The target is the ribbon-helix-helix domain protein that forms the antitoxin component of a Bacteroidaceae toxin-antitoxin system.

Target sequence, possibly a single domain: MAKIIEYKTLKKRIVRAISKGNHSTKYIIEAVECELQYRDFCRAIAELQCEGIVSYSDELEGYYLTK

Starting antibody Fv, with heavy (HC) and light (LC) chains each numbered sequentially: VH: QVQLQESGPGLVEPSGTLSLTCAVSGGSISQLLIWTWVRQTPGTGLEWIGEIHPLGRTNYNPSLKSRVTISVDKSKNQFSLKLSSVIAADTAAYYCARRLNLDIGFDYWGQGTLVTVSS VL: DIQMTQSPSSLSASVGDRVSITCRASQNINNYLNWYQQKPGKAPKLLINAASNLASGVPSRVSGSGSGTDFTLTISSLQSEDFATYYCQQANGNVLTFGQGTKVEIK

Predicted structure:
Amino acid sequence: MAKIIEYKTLKKRIVRAISKGNHSTKYIIEAVECELQYRDFCRAIAELQCEGIVSYSDELEGYYLTK
Amino acid sequence: QVQLQESGPGLVEPSGTLSLTCAVSGGSISQLLIWTWVRQTPGTGLEWIGEIHPLGRTNYNPSLKSRVTISVDKSKNQFSLKLSSVIAADTAAYYCARRLNLDIGFDYWGQGTLVTVSS
Amino acid sequence: DIQMTQSPSSLSASVGDRVSITCRASQNINNYLNWYQQKPGKAPKLLINAASNLASGVPSRVSGSGSGTDFTLTISSLQSEDFATYYCQQANGNVLTFGQGTKVEIK
């Protein structure tokens, strides 16, 4: 299961993980199983923020779906 | 609300070590965010010094890399900068800052602290 | 390293003026370009993420545009609190770099 996730699929999995209540970076990475793709994760979640899909909350200490 | 505050000596002798601490309140240094040092000089403007990433990895400006150490003290909710072998050109205002990840800007900054390297 | 070049280095303007500041990257940075405002004696304040996304609390008269290598910050109707120095900063590379700044002064 140490498989590199294709970038488009990675973005979809991040959104799904957040929708299931995984809010912290640690929990999202664990749920998506992208520990080996941290740079791709950073790019993907930044793009999701730029697209208005995801936001960060200091109170929640993590990401949430904006829409 | 997250707040960052720099502290440390404002005067350092040439060839000495510049040592600063950034205290974080209203948030946790243990979050997987990026904690950064930036400096500003009249001659060079804003210059990124380096940062510490989630899980403890550091990334430093190549122009300073041999002289820079950034570290975290989780028990004090602080991170620090050490810059060794300082010269007059290291005189600057030093800021600590935070960013959410590699591709996002600095959303919180400290107020800055002036460090003077004088002979 | 990715070099960031701002134009102009300074400008003079009056309240109510429309001003634009440009930033050029030495290579493609997609839309990973941030803008900051800095007033004397203060830390920079994040205005814009990702070329065009306003940070929290930034008035709507501030806007950003561009992608690739050419970016613009625009203030549509300058207010007295907008007299400051503005910096762009790329977030696409492993080494973060800032533009040299553009000082917006009262005419």
């Amino acid at each position: 299961m140490a498989k590199i996730i294709e970038y488009k699929t990675l973005k979809k999995r991040i959104v799904r993980a957040i929708s299931k209540g995984n809010h912290s970076t640690k929990y999202i990475i664990e749920a998506v199983e992208c520990e080996l793709q941290y740079r791709d994760f950073c790019r993907a979640i930044a793009e999701l923020q730029c697209e208005g899909i995801v936001s960060y909350s200091d109170e929640l200490e993590g990401y949430y779906l904006t829409k | 609300q997250v707040q960052l505050q720099e502290s440390g000596p404002g005067l350092v002798e040439p060839s000495g070590t510049l040592s600063l601490t950034c205290a974080v309140s209203g948030g946790s240094i243990s979050q997987l965010l990026i904690w950064t040092w930036v400096r500003q000089t009249p001659g060079t403007g804003l210059e990124w010094i380096g940062e510490i990433h989630p899980l403890g990895r550091t990334n430093y400006n190549p122009s300073l890399k041999s002289r820079v150490t950034i570290s975290v003290d989780k028990s004090k909710n602080q991170f620090s900068l050490k810059l060794s072998s300082v010269i007059a050109a290291d005189t600057a205002a030093y800021y600590c800052a935070r960013r959410l990840n590699l591709d996002i800007g600095f959303d919180y900054w400290g107020q800055g602290t002036l460090v003077t390297v004088s002979s | 390293d990715i070099q960031m070049t701002q134009s102009p280095s300074s400008l003079s303007a009056s309240v109510g003026d429309r001003v634009s500041i440009t930033c050029r990257a030495s290579q493609n940075i997609n839309n990973y370009l941030n803008w900051y405002q800095q007033k004397p004696g203060k830390a920079p304040k994040l205005l814009i993420n990702a070329a065009s996304n306003l940070a929290s609390g930034v008035p709507s008269r501030v806007s950003g545009s561009g992608s690739g290598t050419d970016f613009t910050l625009t203030i549509s109707s300058l207010q007295s609190e907008d007299f400051a120095t503005y910096y762009c900063q790329q977030a696409n590379g492993n080494v973060l770099t800032f533009g040299q700044g553009t000082k917006v002064e009262i005419k």

All structures and binding outcomes here are computed predictions, not measurements.

Round 1 tries HC L100T + LC Y32H, and the takeaway is that predicted binding deteriorates. A CDR-H3 leucine and a CDR-L1 tyrosine both become smaller and more polar. Neither design can be placed reliably on the target, so contacts can't explain the drop. The starting design remains the baseline.

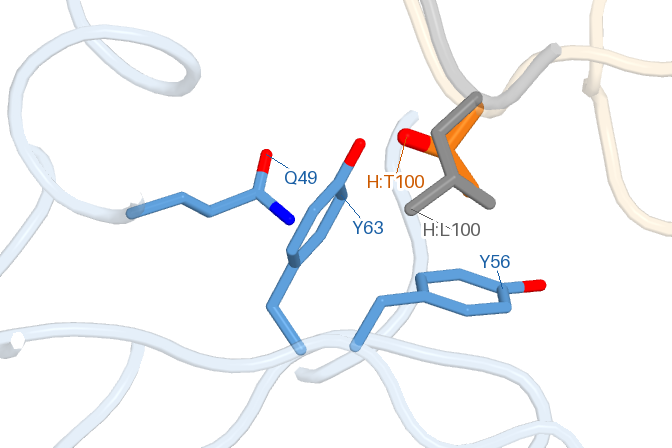
HC L100T near target Q49, Y56 and Y63, with the old side chain gray, the new one orange and target residues blue. Only one of the repeated predictions is pictured each time, with dashes for its possible hydrogen bonds; the description keeps to bonds found in a majority of the models.

Round 2 is HC L33R + HC P54A, and the computed verdict is weaker binding. This adds a charge to CDR-H1 and removes a rigid proline from CDR-H2. The binding mode is still uncertain, and neither substitution can be blamed individually. Both are dropped.

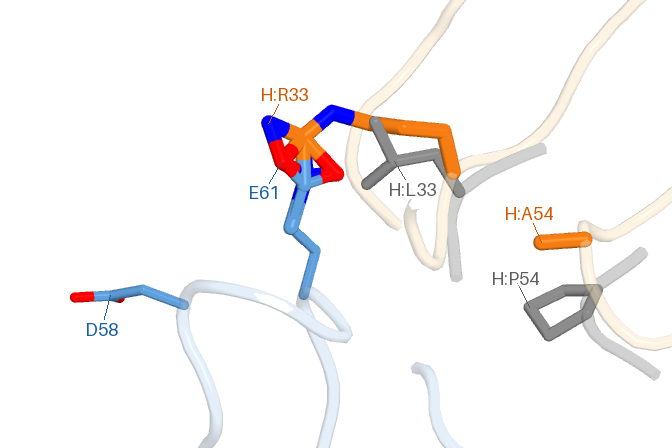
HC L33R + HC P54A with target D58 and E61, the old binder superimposed on the new pose.

In round 3, the HC D103F variant is predicted to bind far more tightly than the baseline. The antibody now settles into a defined position, with the new CDR-H3 phenylalanine against target R39, C42 and R43. You might expect aspartate to suit those arginines, but arginine also offers a hydrocarbon stem and a flat, charged end that can lie against a ring. Together with the cysteine, they plausibly make this helix face a good seat for an aromatic group. This becomes the baseline.

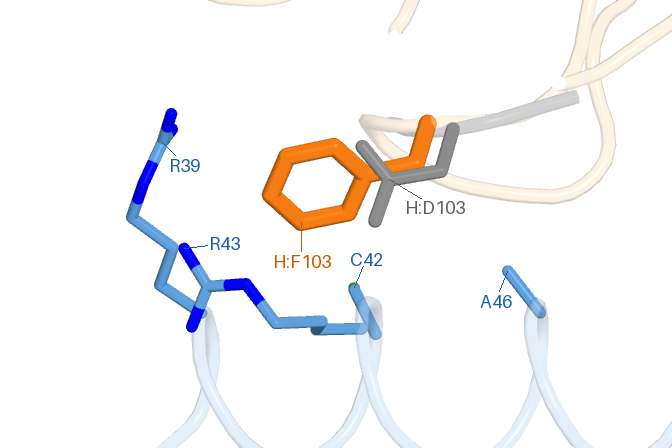
HC D103F with target R39, C42, R43 and A46.

Round 4, HC P54V, seems to do nothing to predicted binding. The CDR-H2 proline rests against target Y38, while valine makes no lasting contact. That suggests the proline's contact contributes little. The baseline keeps proline.

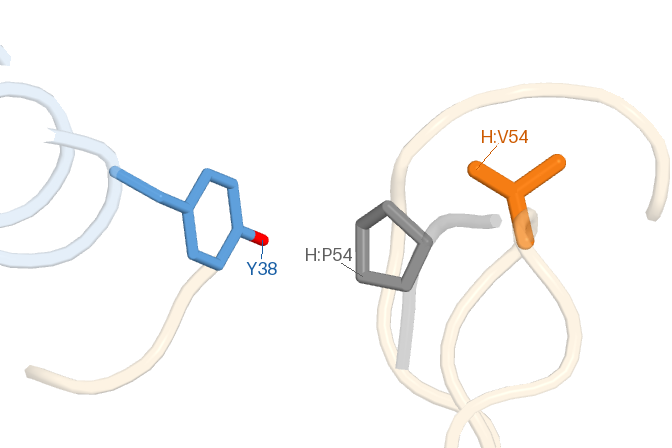
HC P54V beside target Y38.

Round 5 makes HC L100M + HC L102W, and binding is expected to be severely compromised. In CDR-H3, methionine lies against target Y56 just as leucine does. Tryptophan keeps the contacts of HC L102 with target Y38 and R39 but loses target C42, while HC I104 picks up target Q49. The bulky ring may fit poorly against the helix, although the methionine could also be responsible. Both leucines stay.

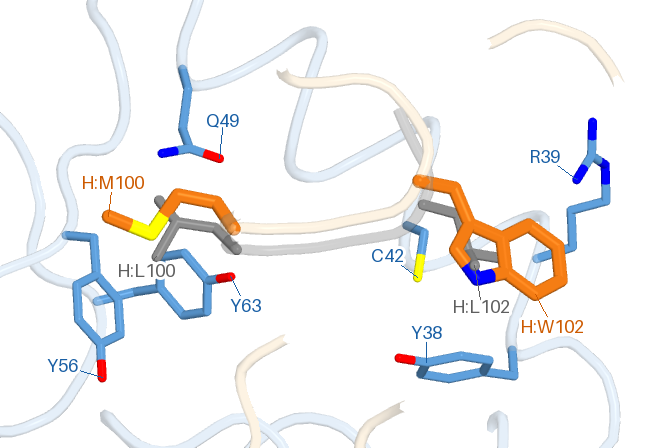
HC L100M + HC L102W with target Y38, R39, C42, Q49, Y56 and Y63.

In round 6, the binder carrying HC F103M is computed to bind less well than the baseline. Methionine still reaches target C42 and R43 but lets go of target R39. Hydrophobicity alone apparently isn't enough here, and a flat ring probably covers the patch better than a flexible chain. Phenylalanine stays.

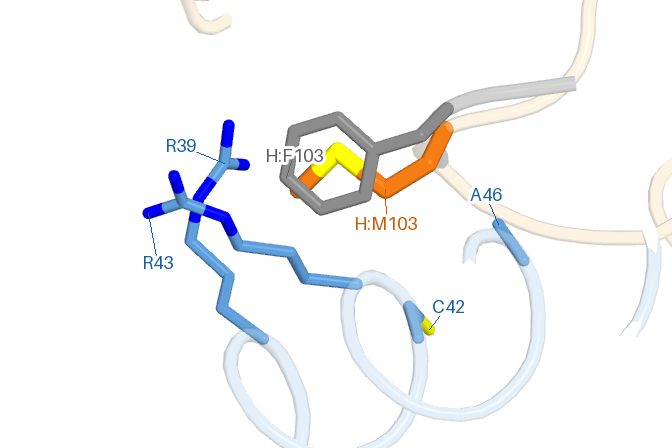
HC F103M with target R39, C42, R43 and A46.

Round 7 tries HC R57N, and the takeaway is that predicted binding holds steady. This CDR-H2 arginine only grazes target Y38, and the shorter asparagine has no consistent partner. There seems to be little to lose at this edge of the interface, and the baseline is unchanged.

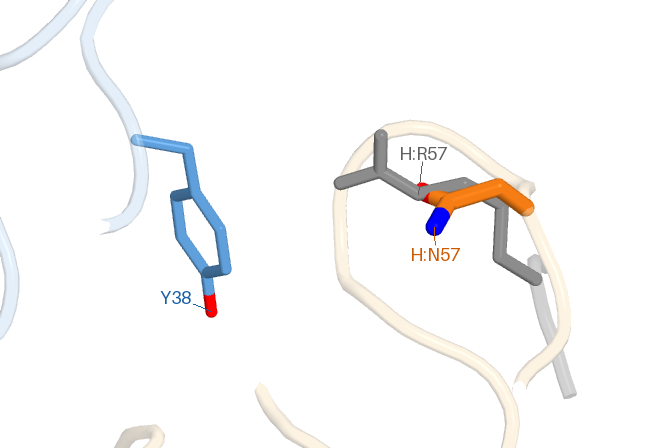
HC R57N near target Y38.

Round 8 is HC P54T, and the modelled verdict is neutral. Like valine, threonine gives up the proline's contact with target Y38 at no apparent cost. The position seems to tolerate a small branched residue, polar or not, but the substitution isn't kept.

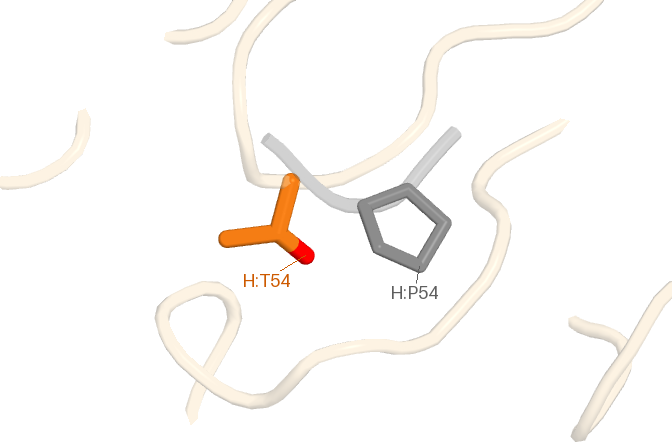
HC P54T, with the old binder superimposed on the new pose and no target residue near enough to draw.

In round 9, the HC L32S variant is predicted to bind more tightly than the baseline. The CDR-H1 leucine leans on target K26. Serine instead hydrogen bonds to the backbone of target T25 and E61, bonds to target T25 through its own backbone, and sits against target Y56. Elsewhere, HC S28 gains a hydrogen bond to target E61, and HC L55 takes over the contact with target K26. A compact polar residue probably lets the loop reach backbone groups that a leucine side chain cannot bond with. This is the new baseline.

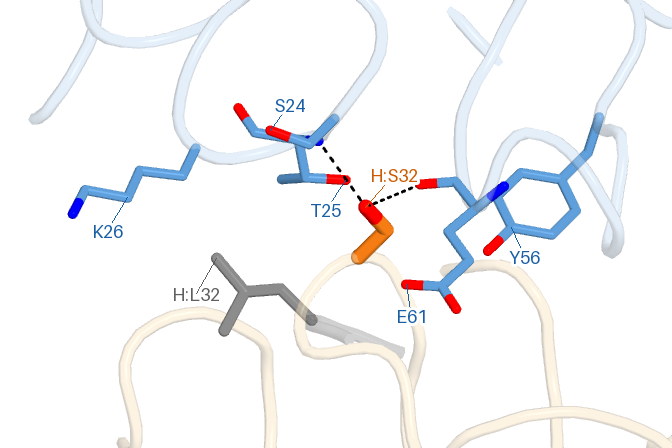
HC L32S with target S24, T25, K26, Y56 and E61.

Round 10, HC R99A, appears to make no difference to predicted binding. Although the position is in CDR-H3, neither residue engages the target consistently, which may be why losing a long, charged side chain costs nothing. The baseline retains arginine.

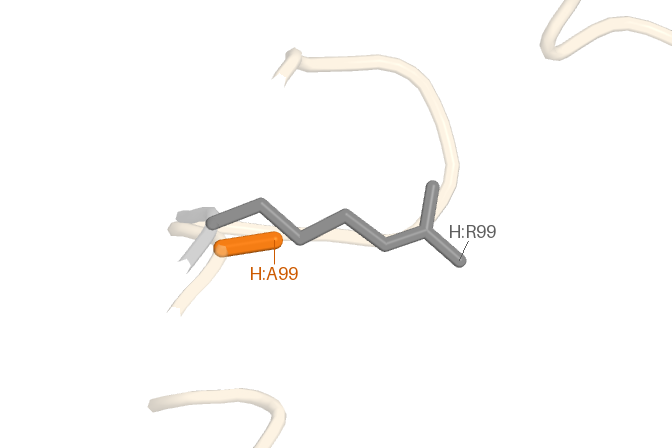
HC R99A, with no target residue near enough to draw.

Round 11 makes HC S32N, and binding is expected to be essentially untouched. Asparagine preserves serine's hydrogen bonds with target T25 and E61 and its contact with target Y56. It also adds a hydrogen bond to that tyrosine and presses against target S24 and T25. The extra contacts bring no clear gain, suggesting that the shared ones do the useful work. Serine stays.

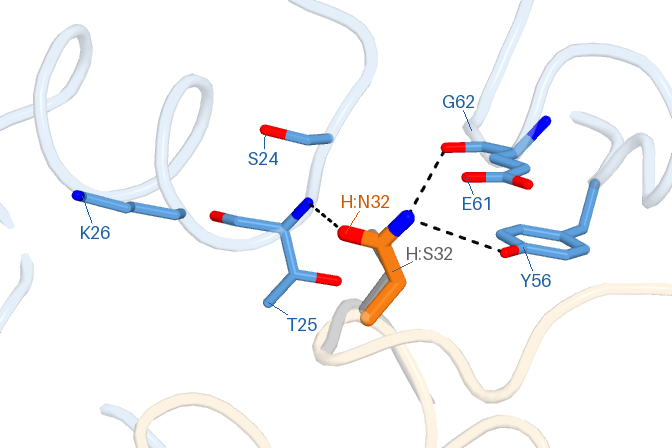
HC S32N with target S24, T25, K26, Y56, E61 and G62.

In round 12, the binder carrying LC Y32Q is computed to bind comparably to the baseline. The CDR-L1 tyrosine hydrogen bonds to target R43, whereas glutamine finds no stable contact. That bond may be worth little because water can satisfy the same groups. The substitution isn't carried forward.

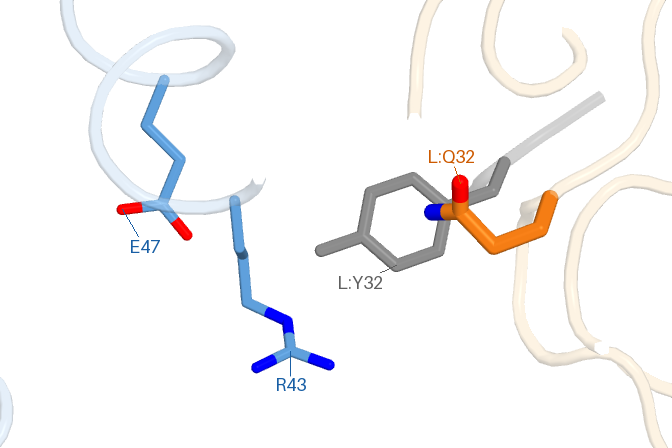
LC Y32Q with target R43 and E47.

Round 13 tries HC H53N + LC Y32W, and the takeaway is that predicted binding improves. In CDR-H2, asparagine lies against target Y38 as histidine does, and HC L55 shifts from target K26 to target Y38. The tryptophan trades tyrosine's hydrogen bond to target R43 for contact with target A46 and E47, a turn further along the helix. Broader coverage of the helix, a better fit around target Y38, or both could explain the gain, since neither substitution is tested alone. Both enter the baseline.

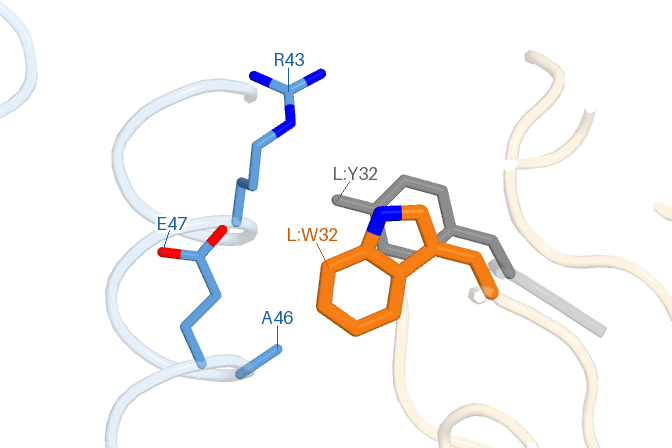
LC Y32W with target R43, A46 and E47.

Round 14 is HC R98Q, and the computed verdict is that binding weakens. This CDR-H3 arginine forms a salt bridge with target D58, which neutral glutamine cannot replace. HC V2 also loses touch with that aspartate. HC Y108 gains a hydrogen bond to it, but that apparently doesn't make up for the charge pair. Arginine stays.

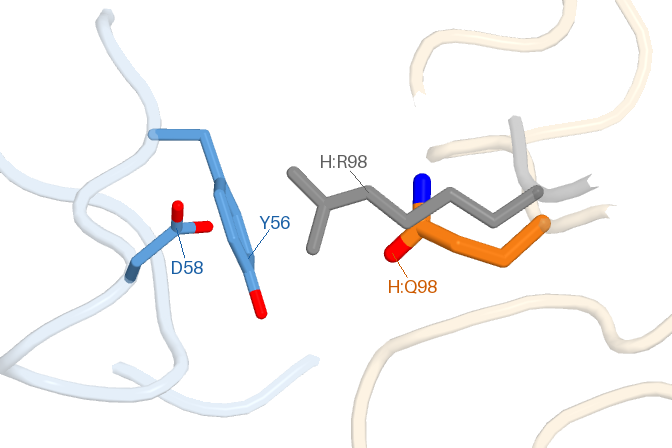
HC R98Q with target Y56 and D58.

In round 15, the LC I29V variant is predicted to bind about as tightly as the baseline. Neither side chain at this CDR-L1 position holds a contact with the target. A backbone hydrogen bond appears from HC S28 to target E61 without evident benefit, and the baseline stands.

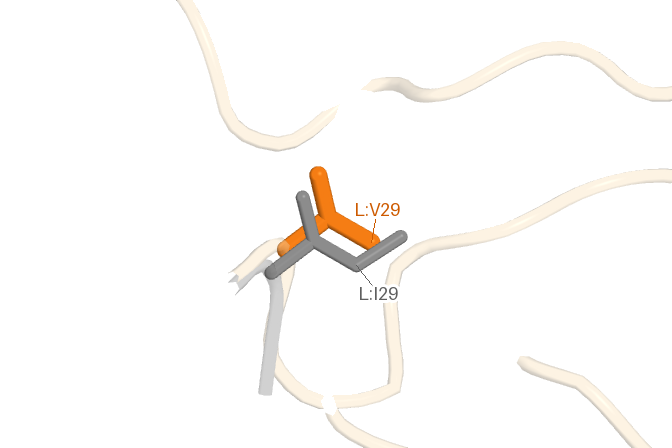
LC I29V, with no target residue near enough to draw.

Round 16, HC Q31G + HC L33N, seems to leave predicted binding where it is. In CDR-H1, glutamine has no regular partner and glycine only brushes target T25. Asparagine replaces leucine's nonpolar contact with target Y56 with a hydrogen bond. The HC S28 backbone also bonds to target E61, and HC Y108 to target D58. The polar gains may simply offset the lost packing. Neither substitution is kept.

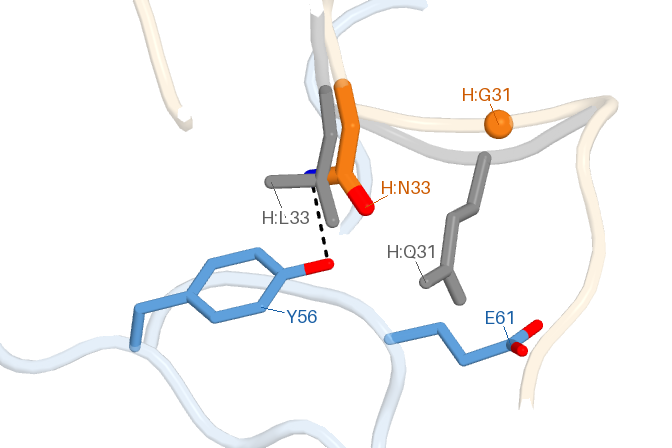
HC Q31G + HC L33N with target Y56 and E61.

The best design overall carries HC L32S + HC H53N + HC D103F + LC Y32W. It is predicted to bind far better than the start, with a confidently modelled interface.

Final sequence: VH: QVQLQESGPGLVEPSGTLSLTCAVSGGSISQSLIWTWVRQTPGTGLEWIGEINPLGRTNYNPSLKSRVTISVDKSKNQFSLKLSSVIAADTAAYYCARRLNLFIGFDYWGQGTLVTVSS VL: DIQMTQSPSSLSASVGDRVSITCRASQNINNWLNWYQQKPGKAPKLLINAASNLASGVPSRVSGSGSGTDFTLTISSLQSEDFATYYCQQANGNVLTFGQGTKVEIK

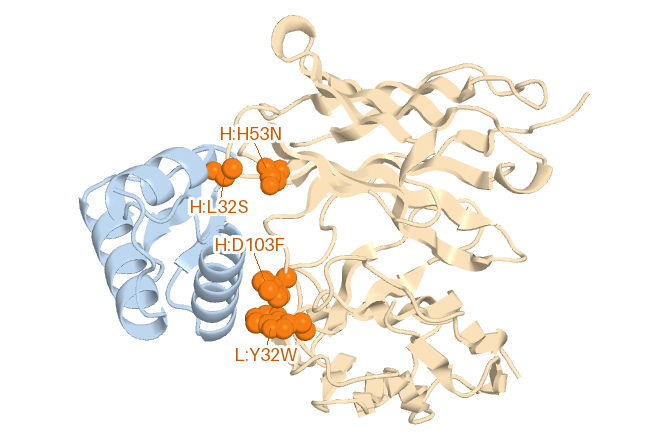
The whole final complex, with the target pale blue, the binder pale orange and side chains that differ from the start as orange spheres.

For this target, the predictions chiefly favor hydrophobic and aromatic coverage of the helix face running from target Y38 to C50. Phenylalanine at HC 103 spans target R39, C42 and R43, and does better than methionine and far better than aspartate. Around it, HC L102 lies against target Y38, R39 and C42, HC N101 bonds to the backbone of target C42, and HC I104 covers target A46. Asparagine at HC 53 and tryptophan at LC 32 are favored as a pair, flanking that patch.

Away from that helix, the predictions favor a small hydrogen-bonding residue, serine or asparagine, at HC 32 to meet the backbone of target T25 and E61. They also favor arginine at HC 98 opposite target D58. HC L100 rests on target Y56 and bonds through its backbone to target Y63.

The predictions argue against losing the ring at HC 103, neutralizing HC 98, returning to leucine at HC 32, or replacing the leucines at HC 100 and 102 with methionine and tryptophan together. HC 54, 57 and 99 and LC 29 tolerate the single substitutions tried there, but gain nothing from them.